# Nanobody changes against a Gnk2-homologous domain

The target was a Gnk2-homologous domain-containing protein from the Solanaceae, possibly a single domain of it. Its site centred on a β-strand and the following loop, with neighbouring strands and loops alongside.

Target sequence: MDPILRMEVLTTFLIIGMFWFSSFVRSEPNTKVVNYICNGNVYDKSGPFALSLAYVVEALQNVTPNQGYDYYITSPYPNDALAYGHATCNSIIEFSDCGLCLSSAKSFLLSTCDGSIGGQVEFVDCSMRYEQYSFS

Starting nanobody (VHH): QVQLVESGGGLVQPRGSLRLSCAASGFTVDEGSMSWYRQAPGKEREMVSTINAHNGNANYSDSVKGRFTISRDNAKNTVYLHMNSLKPEDTAVYYCNAYREGSNPWGQGTQVTVSS

Backbone model:
Amino acid sequence: MDPILRMEVLTTFLIIGMFWFSSFVRSEPNTKVVNYICNGNVYDKSGPFALSLAYVVEALQNVTPNQGYDYYITSPYPNDALAYGHATCNSIIEFSDCGLCLSSAKSFLLSTCDGSIGGQVEFVDCSMRYEQYSFS
Amino acid sequence: QVQLVESGGGLVQPRGSLRLSCAASGFTVDEGSMSWYRQAPGKEREMVSTINAHNGNANYSDSVKGRFTISRDNAKNTVYLHMNSLKPEDTAVYYCNAYREGSNPWGQGTQVTVSS
């Protein structure tokens, strides 16, 4: 058996094994919906707000765990269609569960409030909100 | 001019019922997602119930789920909150709000008091 081929096979099994092991030891955030509301008005999905919203909800998901579980963001551009976002995580959950919870909140808002110019969701373990205007 | 006017509040005994009304003018109640909020003395305003504009689905805070029902009457341009099995902790000023483009109007509020 070729040593290079043997190394590739062993590397593949290790990667697969690591994936299965991670699945078995992962905790899960509580994403039971406590409350949500979608704005009744819609934005043009081919327009500039769609870009701003995508930026904001991605950043809320990825940055909030490293920003004290409470993070506000404004999209950087385009200036005529800014999006404003806020996310929180329950202080008692692990860093990785905060990210998973906010991933679910992002998916929930984009599907349930599909095309809405604003929306907010509260799960047991995290919350996410976006608007076309600054808020606190 | 966009306006919301709440009515139907009052004093009620525990386990009693009330119906609150939110009459809209300057827009139609199906143009926005309509909500009821409440504020008890010394507390922040909290969501009670919402009816979403595009699908008509309602959601409720856990504290009122199973006891309160939100409904919308497009012909009367009015949103209702049907409150049953009232408790002293439901005592608050109840506000109607619209979530729409152009403005997010609030009503003046209507007082609900549940005697202990």

All structures and outcomes here were computed, and none was measured. Numbering runs sequentially along each chain, without an antibody scheme.

Initially, the binder's CDR1 and CDR2 lay along target Asn35 to Cys38, while CDR3 reached target Asn39, Asn41, Glu131 and Tyr133. A script made each mutant from the incumbent, the best design so far.

## Mutant 1

The Ser33→Asn + Asn59→Tyr mutant was dropped, predicted to bind worse. Binder Ser33 had rested against target Ile37 and hydrogen-bonded to the Cys38 backbone, while binder Asn59 had bonded to target Asn35 and touched Tyr36. Both replacements were larger, but the mutant could not be placed reliably, and neither could be singled out.

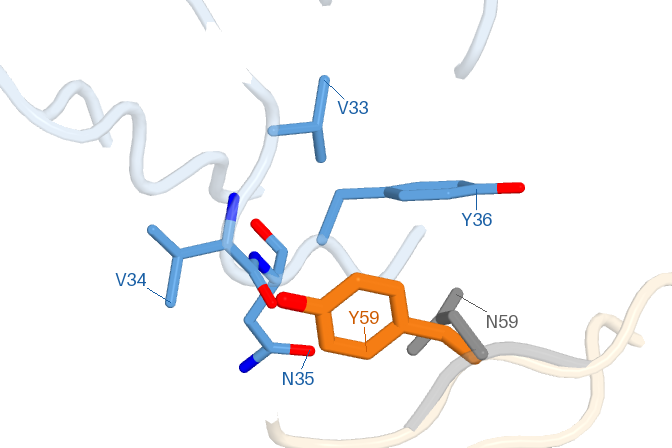
Asn59→Tyr overlaid on the earlier pose near target Val33 to Tyr36, with the old side chain gray, the new one orange and target residues blue. The close-ups each come from a single predicted structure, whose polar contacts are dashed; the text goes by what most predictions agree on, which may be fewer bonds.

## Mutant 2

Asn52→Gln left the nanobody a stronger predicted binder and was carried forward. Binder Asn52 had packed against target Tyr36 and hydrogen-bonded to the Cys38 backbone. Glutamine did the same and also bonded to the backbone of target Tyr36. Its extra methylene probably let the amide, both a donor and an acceptor, pair more fully with the strand's exposed backbone.

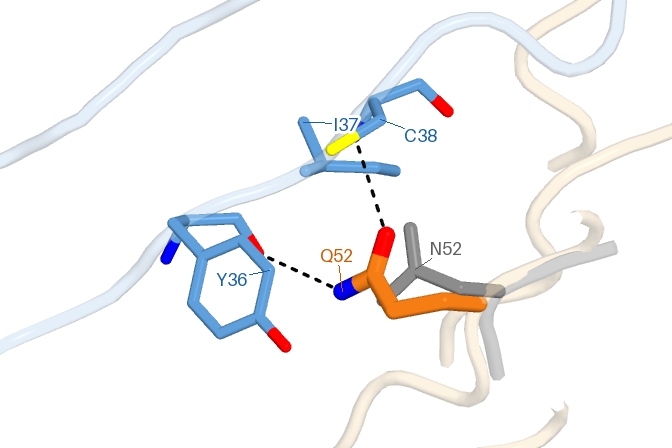
Asn52→Gln beside target Tyr36, Ile37 and Cys38.

## Mutant 3

Next to the incumbent, Gly32→Tyr + Gly102→Glu was predicted to bind far better, and both changes were kept. Neither glycine had held a steady contact. Binder Tyr32 now grazed target Asn39 and Asn41, and binder Glu102 lay against target Tyr133. Meanwhile, binder Glu101 lost its hold on target Asn41, and binder Asn104 its hydrogen bond to target Tyr133. New packing or stiffer loops may have outweighed those losses, though each change's share was unknown.

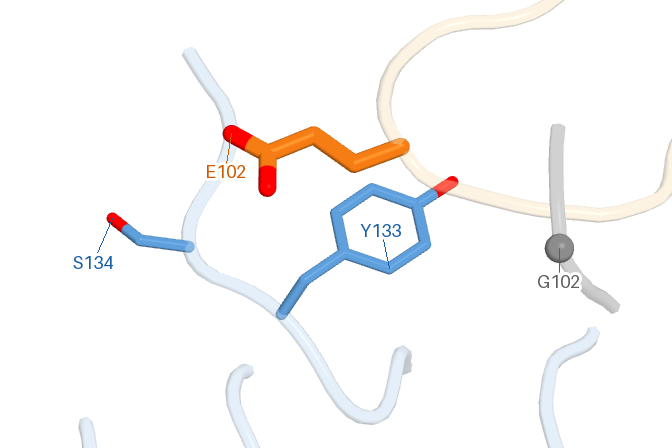
Gly102→Glu near target Tyr133 and Ser134, with the old binder overlaid on the new pose.

## Mutant 4

With Ser33→Val + Thr50→Lys, the nanobody was expected to bind far less readily, and the incumbent stayed. Both original residues had leaned on target Ile37, and no dependable pose emerged without them. Valine lacked the hydroxyl for bonding to the target Cys38 backbone, and a long, charged lysine may have fitted poorly beside isoleucine.

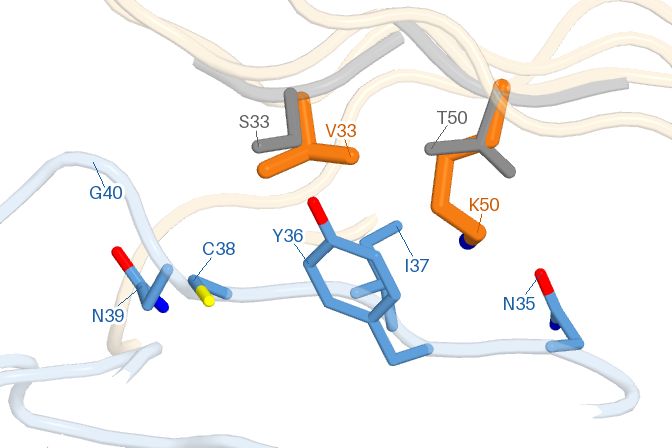
Ser33→Val + Thr50→Lys overlaid on the earlier pose along target Asn35 to Gly40.

## Mutant 5

For His54→Lys + Glu101→Gly, the predicted consequence for binding was a gain, making this the incumbent. Binder His54 had contacted target Cys38 and bonded to the Thr112 backbone; lysine bonded to the target Gly40 backbone instead. Binder Glu101 had only brushed target Tyr133, whereas glycine hydrogen-bonded to it through its own backbone. Lysine's reach, glycine's flexibility or both could have helped.

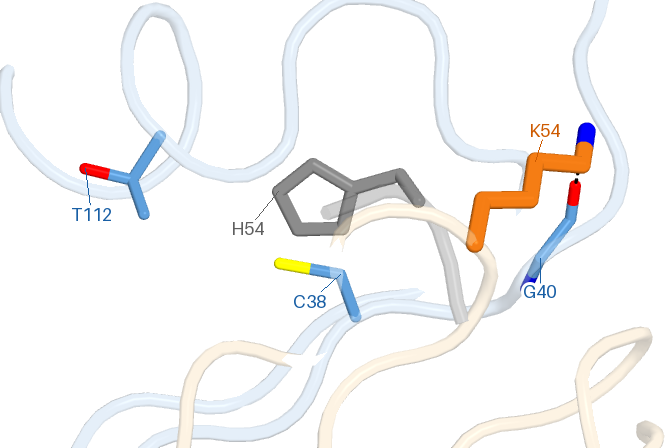
His54→Lys among target Cys38, Gly40 and Thr112.

## Mutant 6

The Ser33→Leu mutant was discarded, with far worse predicted binding. Serine had fitted against target Ile37 while bonding to the Cys38 backbone; leucine gave no trustworthy placement. Made alone, this change suggested that the position needed a small side chain able to donate a hydrogen bond.

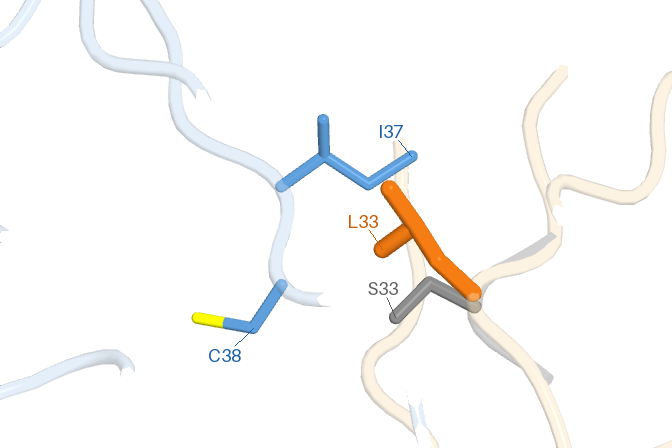
Ser33→Leu overlaid on the earlier pose beside target Ile37 and Cys38.

## Mutant 7

Ser33→Pro + Gly101→Arg left a far weaker predicted binder and was set aside. Proline touched target Ile37 and Asn39 but lost the Cys38 backbone bond. Arginine packed against target Tyr133 in place of glycine's hydrogen bond, and binder Glu102 lost its packing there. Binder Thr50 traded target Ile37 for a bond to Asn35. The missing hydrogen bonds plausibly mattered more than the added contacts.

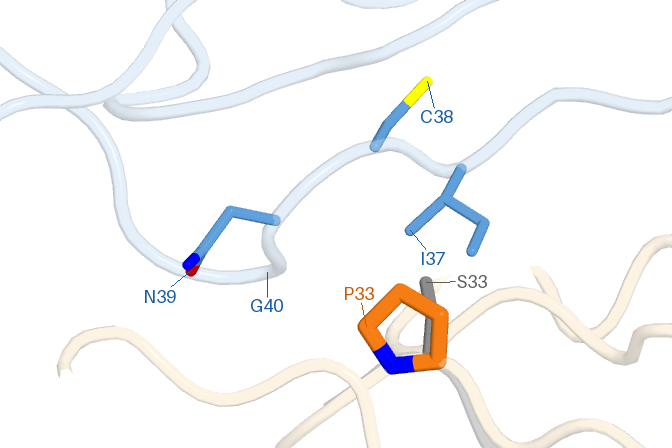
Ser33→Pro beside target Ile37 to Gly40.

## Mutant 8

Compared with the incumbent, Gln52→Phe was modelled to bind far worse and was rejected. Glutamine's bonds to the backbone of target Tyr36 and Cys38 were impossible for a phenyl ring, and no convincing pose remained. Backbone pairing apparently counted for more here than a chance at aromatic packing.

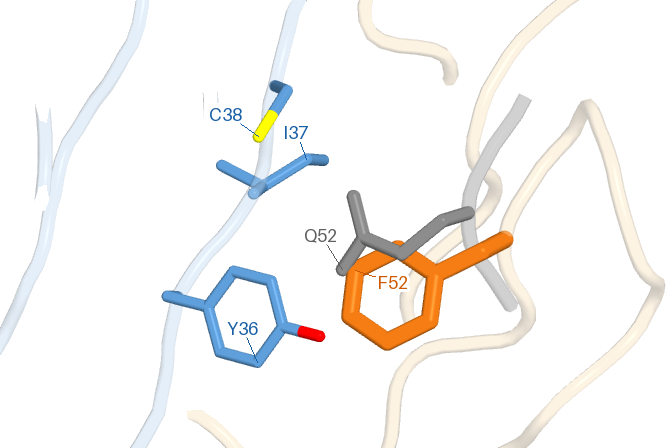
Gln52→Phe with target Tyr36, Ile37 and Cys38.

## Mutant 9

Carrying Tyr32→His + Tyr99→Ala, the nanobody was predicted to bind far less readily, so neither change stayed. Histidine grazed the target much as binder Tyr32 had. Binder Tyr99 had covered target Ile37, Cys38, Asn39, Gly118 and Glu131, bonding to Glu131 and the Gly119 backbone; alanine offered only a backbone bond to target Asn39. Binder Ser33 and Lys54 also lost contacts, while Thr50 and Asn59 gained some. Removing the Tyr99 ring seemed the likelier cause, but was not tested alone.

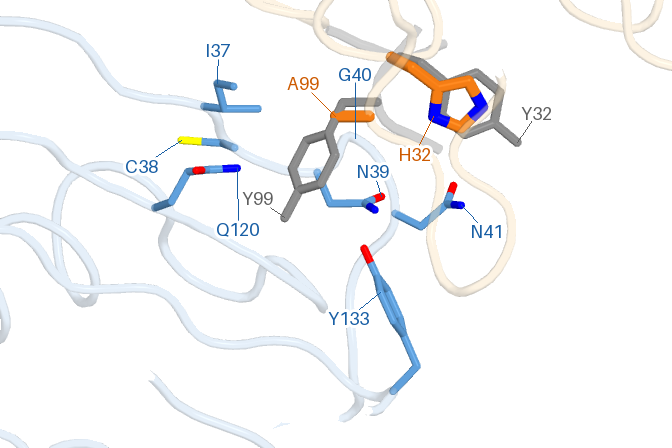
Tyr32→His + Tyr99→Ala near target Ile37 to Asn41, Gln120 and Tyr133.

## Mutant 10

Ser33→Asp + Ser35→Gly brought a large computed loss in binding and went no further. Binder Ser33 had bonded to the target Cys38 backbone, and binder Ser35 had skimmed target Ile37. The mutant's placement was uncertain, but aspartate, larger and normally unable to donate a side-chain hydrogen bond, probably substituted poorly.

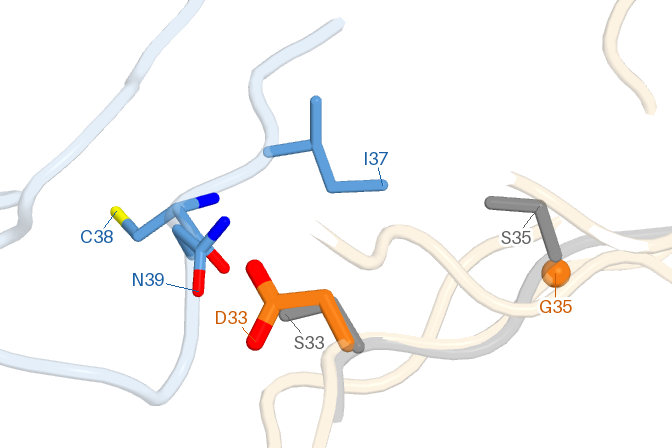
Ser33→Asp + Ser35→Gly overlaid on the earlier pose by target Ile37 to Asn39.

## Mutant 11

The Gln52→Tyr + Asn59→Asp mutant was dropped, expected to bind far worse. Binder Gln52 had paired with the target strand's backbone, and binder Asn59 with target Asn35. No reliable pose survived the replacement of both amides. Tyrosine may have shared phenylalanine's difficulty at position 52, though the new charge could also have contributed.

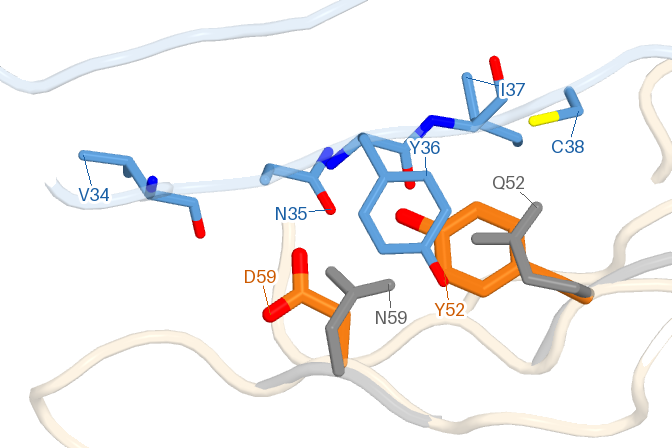
Gln52→Tyr + Asn59→Asp overlaid on the earlier pose along target Val34 to Cys38.

## Mutant 12

Tyr32→Arg + Gly101→Leu made a far weaker predicted binder and was not kept. Neither new residue held a steady contact, so the light touch on target Asn39 and Asn41 and the bond to target Tyr133 disappeared. Binder Ser33, Thr50 and Tyr99 lost packing along the strand, despite new hydrogen bonds from binder Thr50 and Lys54. The changes may have unsettled the wider interface.

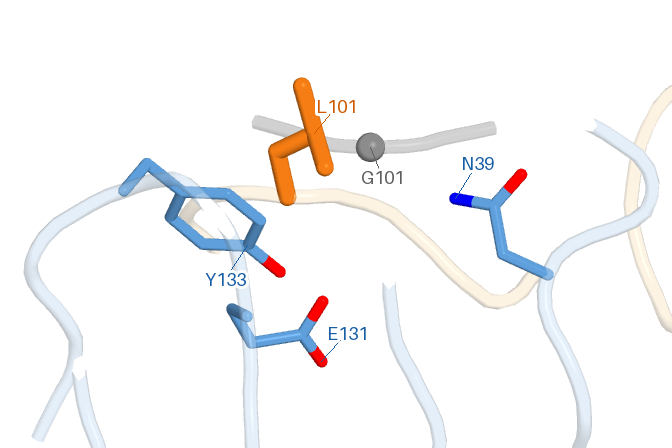
Gly101→Leu near target Asn39, Glu131 and Tyr133.

## Mutant 13

Next to the incumbent, Arg100→Ile was predicted to bind about equally well, and arginine stayed. Both residues hydrogen-bonded to target Asn39 through their own backbone, which probably explained why such different side chains were tolerated.

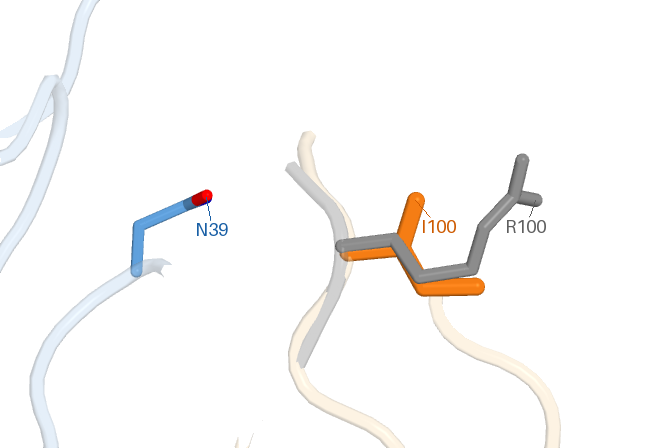
Arg100→Ile beside target Asn39.

## Mutant 14

With Gln52→Tyr + Tyr99→Gln, the nanobody was modelled to bind far less readily, and the incumbent stood. The pose changed: binder Tyr52 took over much of the patch that Tyr99 had occupied, including the bond to target Glu131, while binder Gln99 lay against target Tyr133. This rearrangement apparently could not make up for the lost bonds to the target backbone.

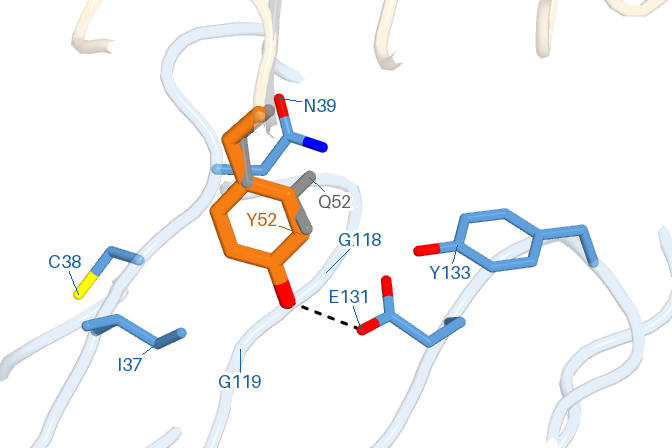
Gln52→Tyr near target Ile37 to Asn39 and Glu131, with the old binder overlaid on the new pose.

## Mutant 15

For Glu102→Tyr + Asn104→Trp, the predicted consequence was a large loss in binding, and both were discarded. Binder position 102 exchanged packing on target Tyr133 for a hydrogen bond from its own backbone. Binder Asn104 had brushed that tyrosine, whereas tryptophan found no lasting contact. These modest differences did not explain so large a loss.

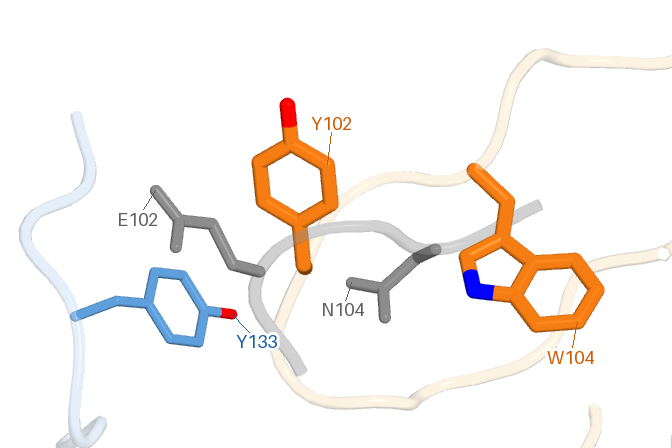
Glu102→Tyr + Asn104→Trp around target Tyr133.

## Mutant 16

The Asn59→Phe + Tyr99→Phe mutant was rejected, computed to bind far worse. Binder Phe59 spread over target Val33 to Tyr36 but lost the Asn35 hydrogen bond. Binder Phe99, lacking the hydroxyl, lost the bonds to target Gly119 and Glu131 and touched only Ile37. Binder Thr50 and Lys54 found new hydrogen bonds, though Thr50 left target Ile37. Nonpolar surface seemed a poor exchange for the original polar contacts.

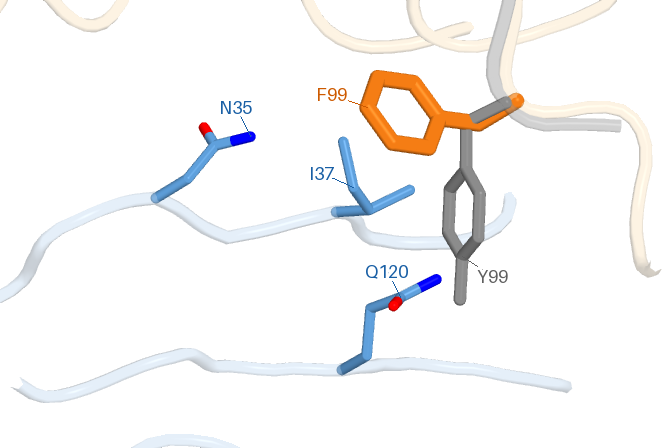
Tyr99→Phe near target Asn35, Ile37 and Gln120, with the old binder overlaid on the new pose.

## Mutant 17

Glu31→Asp + Arg100→Ile left predicted binding about the same, so the incumbent remained. Either acid at binder position 31 only grazed target Gly40, and binder position 100 again kept its backbone bond to target Asn39. Both side chains appeared peripheral.

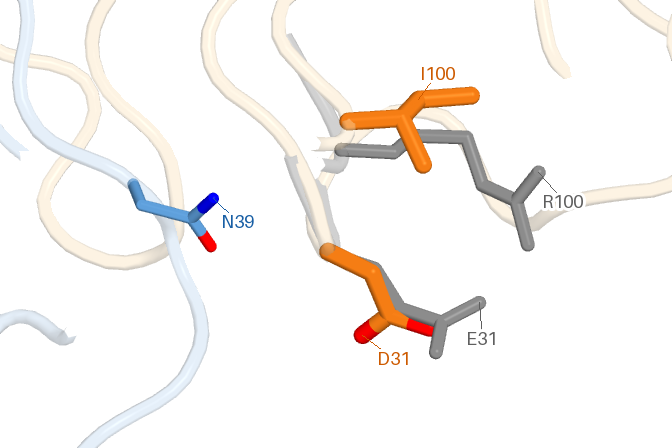
Glu31→Asp + Arg100→Ile near target Asn39.

## The best design and what the target wants

The best design was mutant 5, carrying Gly32→Tyr + Asn52→Gln + His54→Lys + Glu101→Gly + Gly102→Glu. It was predicted to bind far better than the start, with a confidently modelled interface.

Final sequence: QVQLVESGGGLVQPRGSLRLSCAASGFTVDEYSMSWYRQAPGKEREMVSTIQAKNGNANYSDSVKGRFTISRDNAKNTVYLHMNSLKPEDTAVYYCNAYRGESNPWGQGTQVTVSS

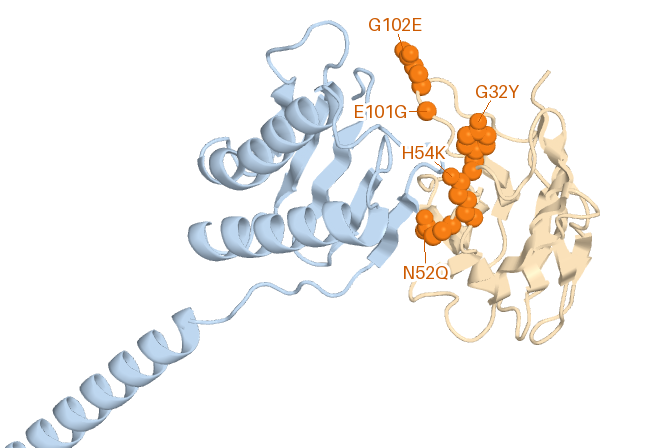
The whole final complex, with the target pale blue, the binder pale orange and side chains that differ from the start as orange spheres.

The predictions favored a binder that hydrogen-bonded to the backbone of target Tyr36 and Cys38 while packing around Ile37. On the binder, that meant a small serine at 33 and a glutamine amide at 52, both supported by single changes. Paired changes pointed to tyrosine at 99, its hydroxyl reaching target Gly119 and Glu131, asparagine at 59 facing target Asn35, and perhaps compact threonine at 50. Binder Met47 against target Asn35 and the salt bridge from binder Asp62 to target Lys32 went untested.

Toward the target's loops, the predictions favored binder Tyr32 with Glu102, and Lys54 with Gly101, while positions 31 and 100 tolerated the substitutions tried. They argued against larger side chains at 33, aromatic rings at 52 and, on paired evidence only, bulk at 101 or giving up the hydrogen-bonding groups at 59 and 99.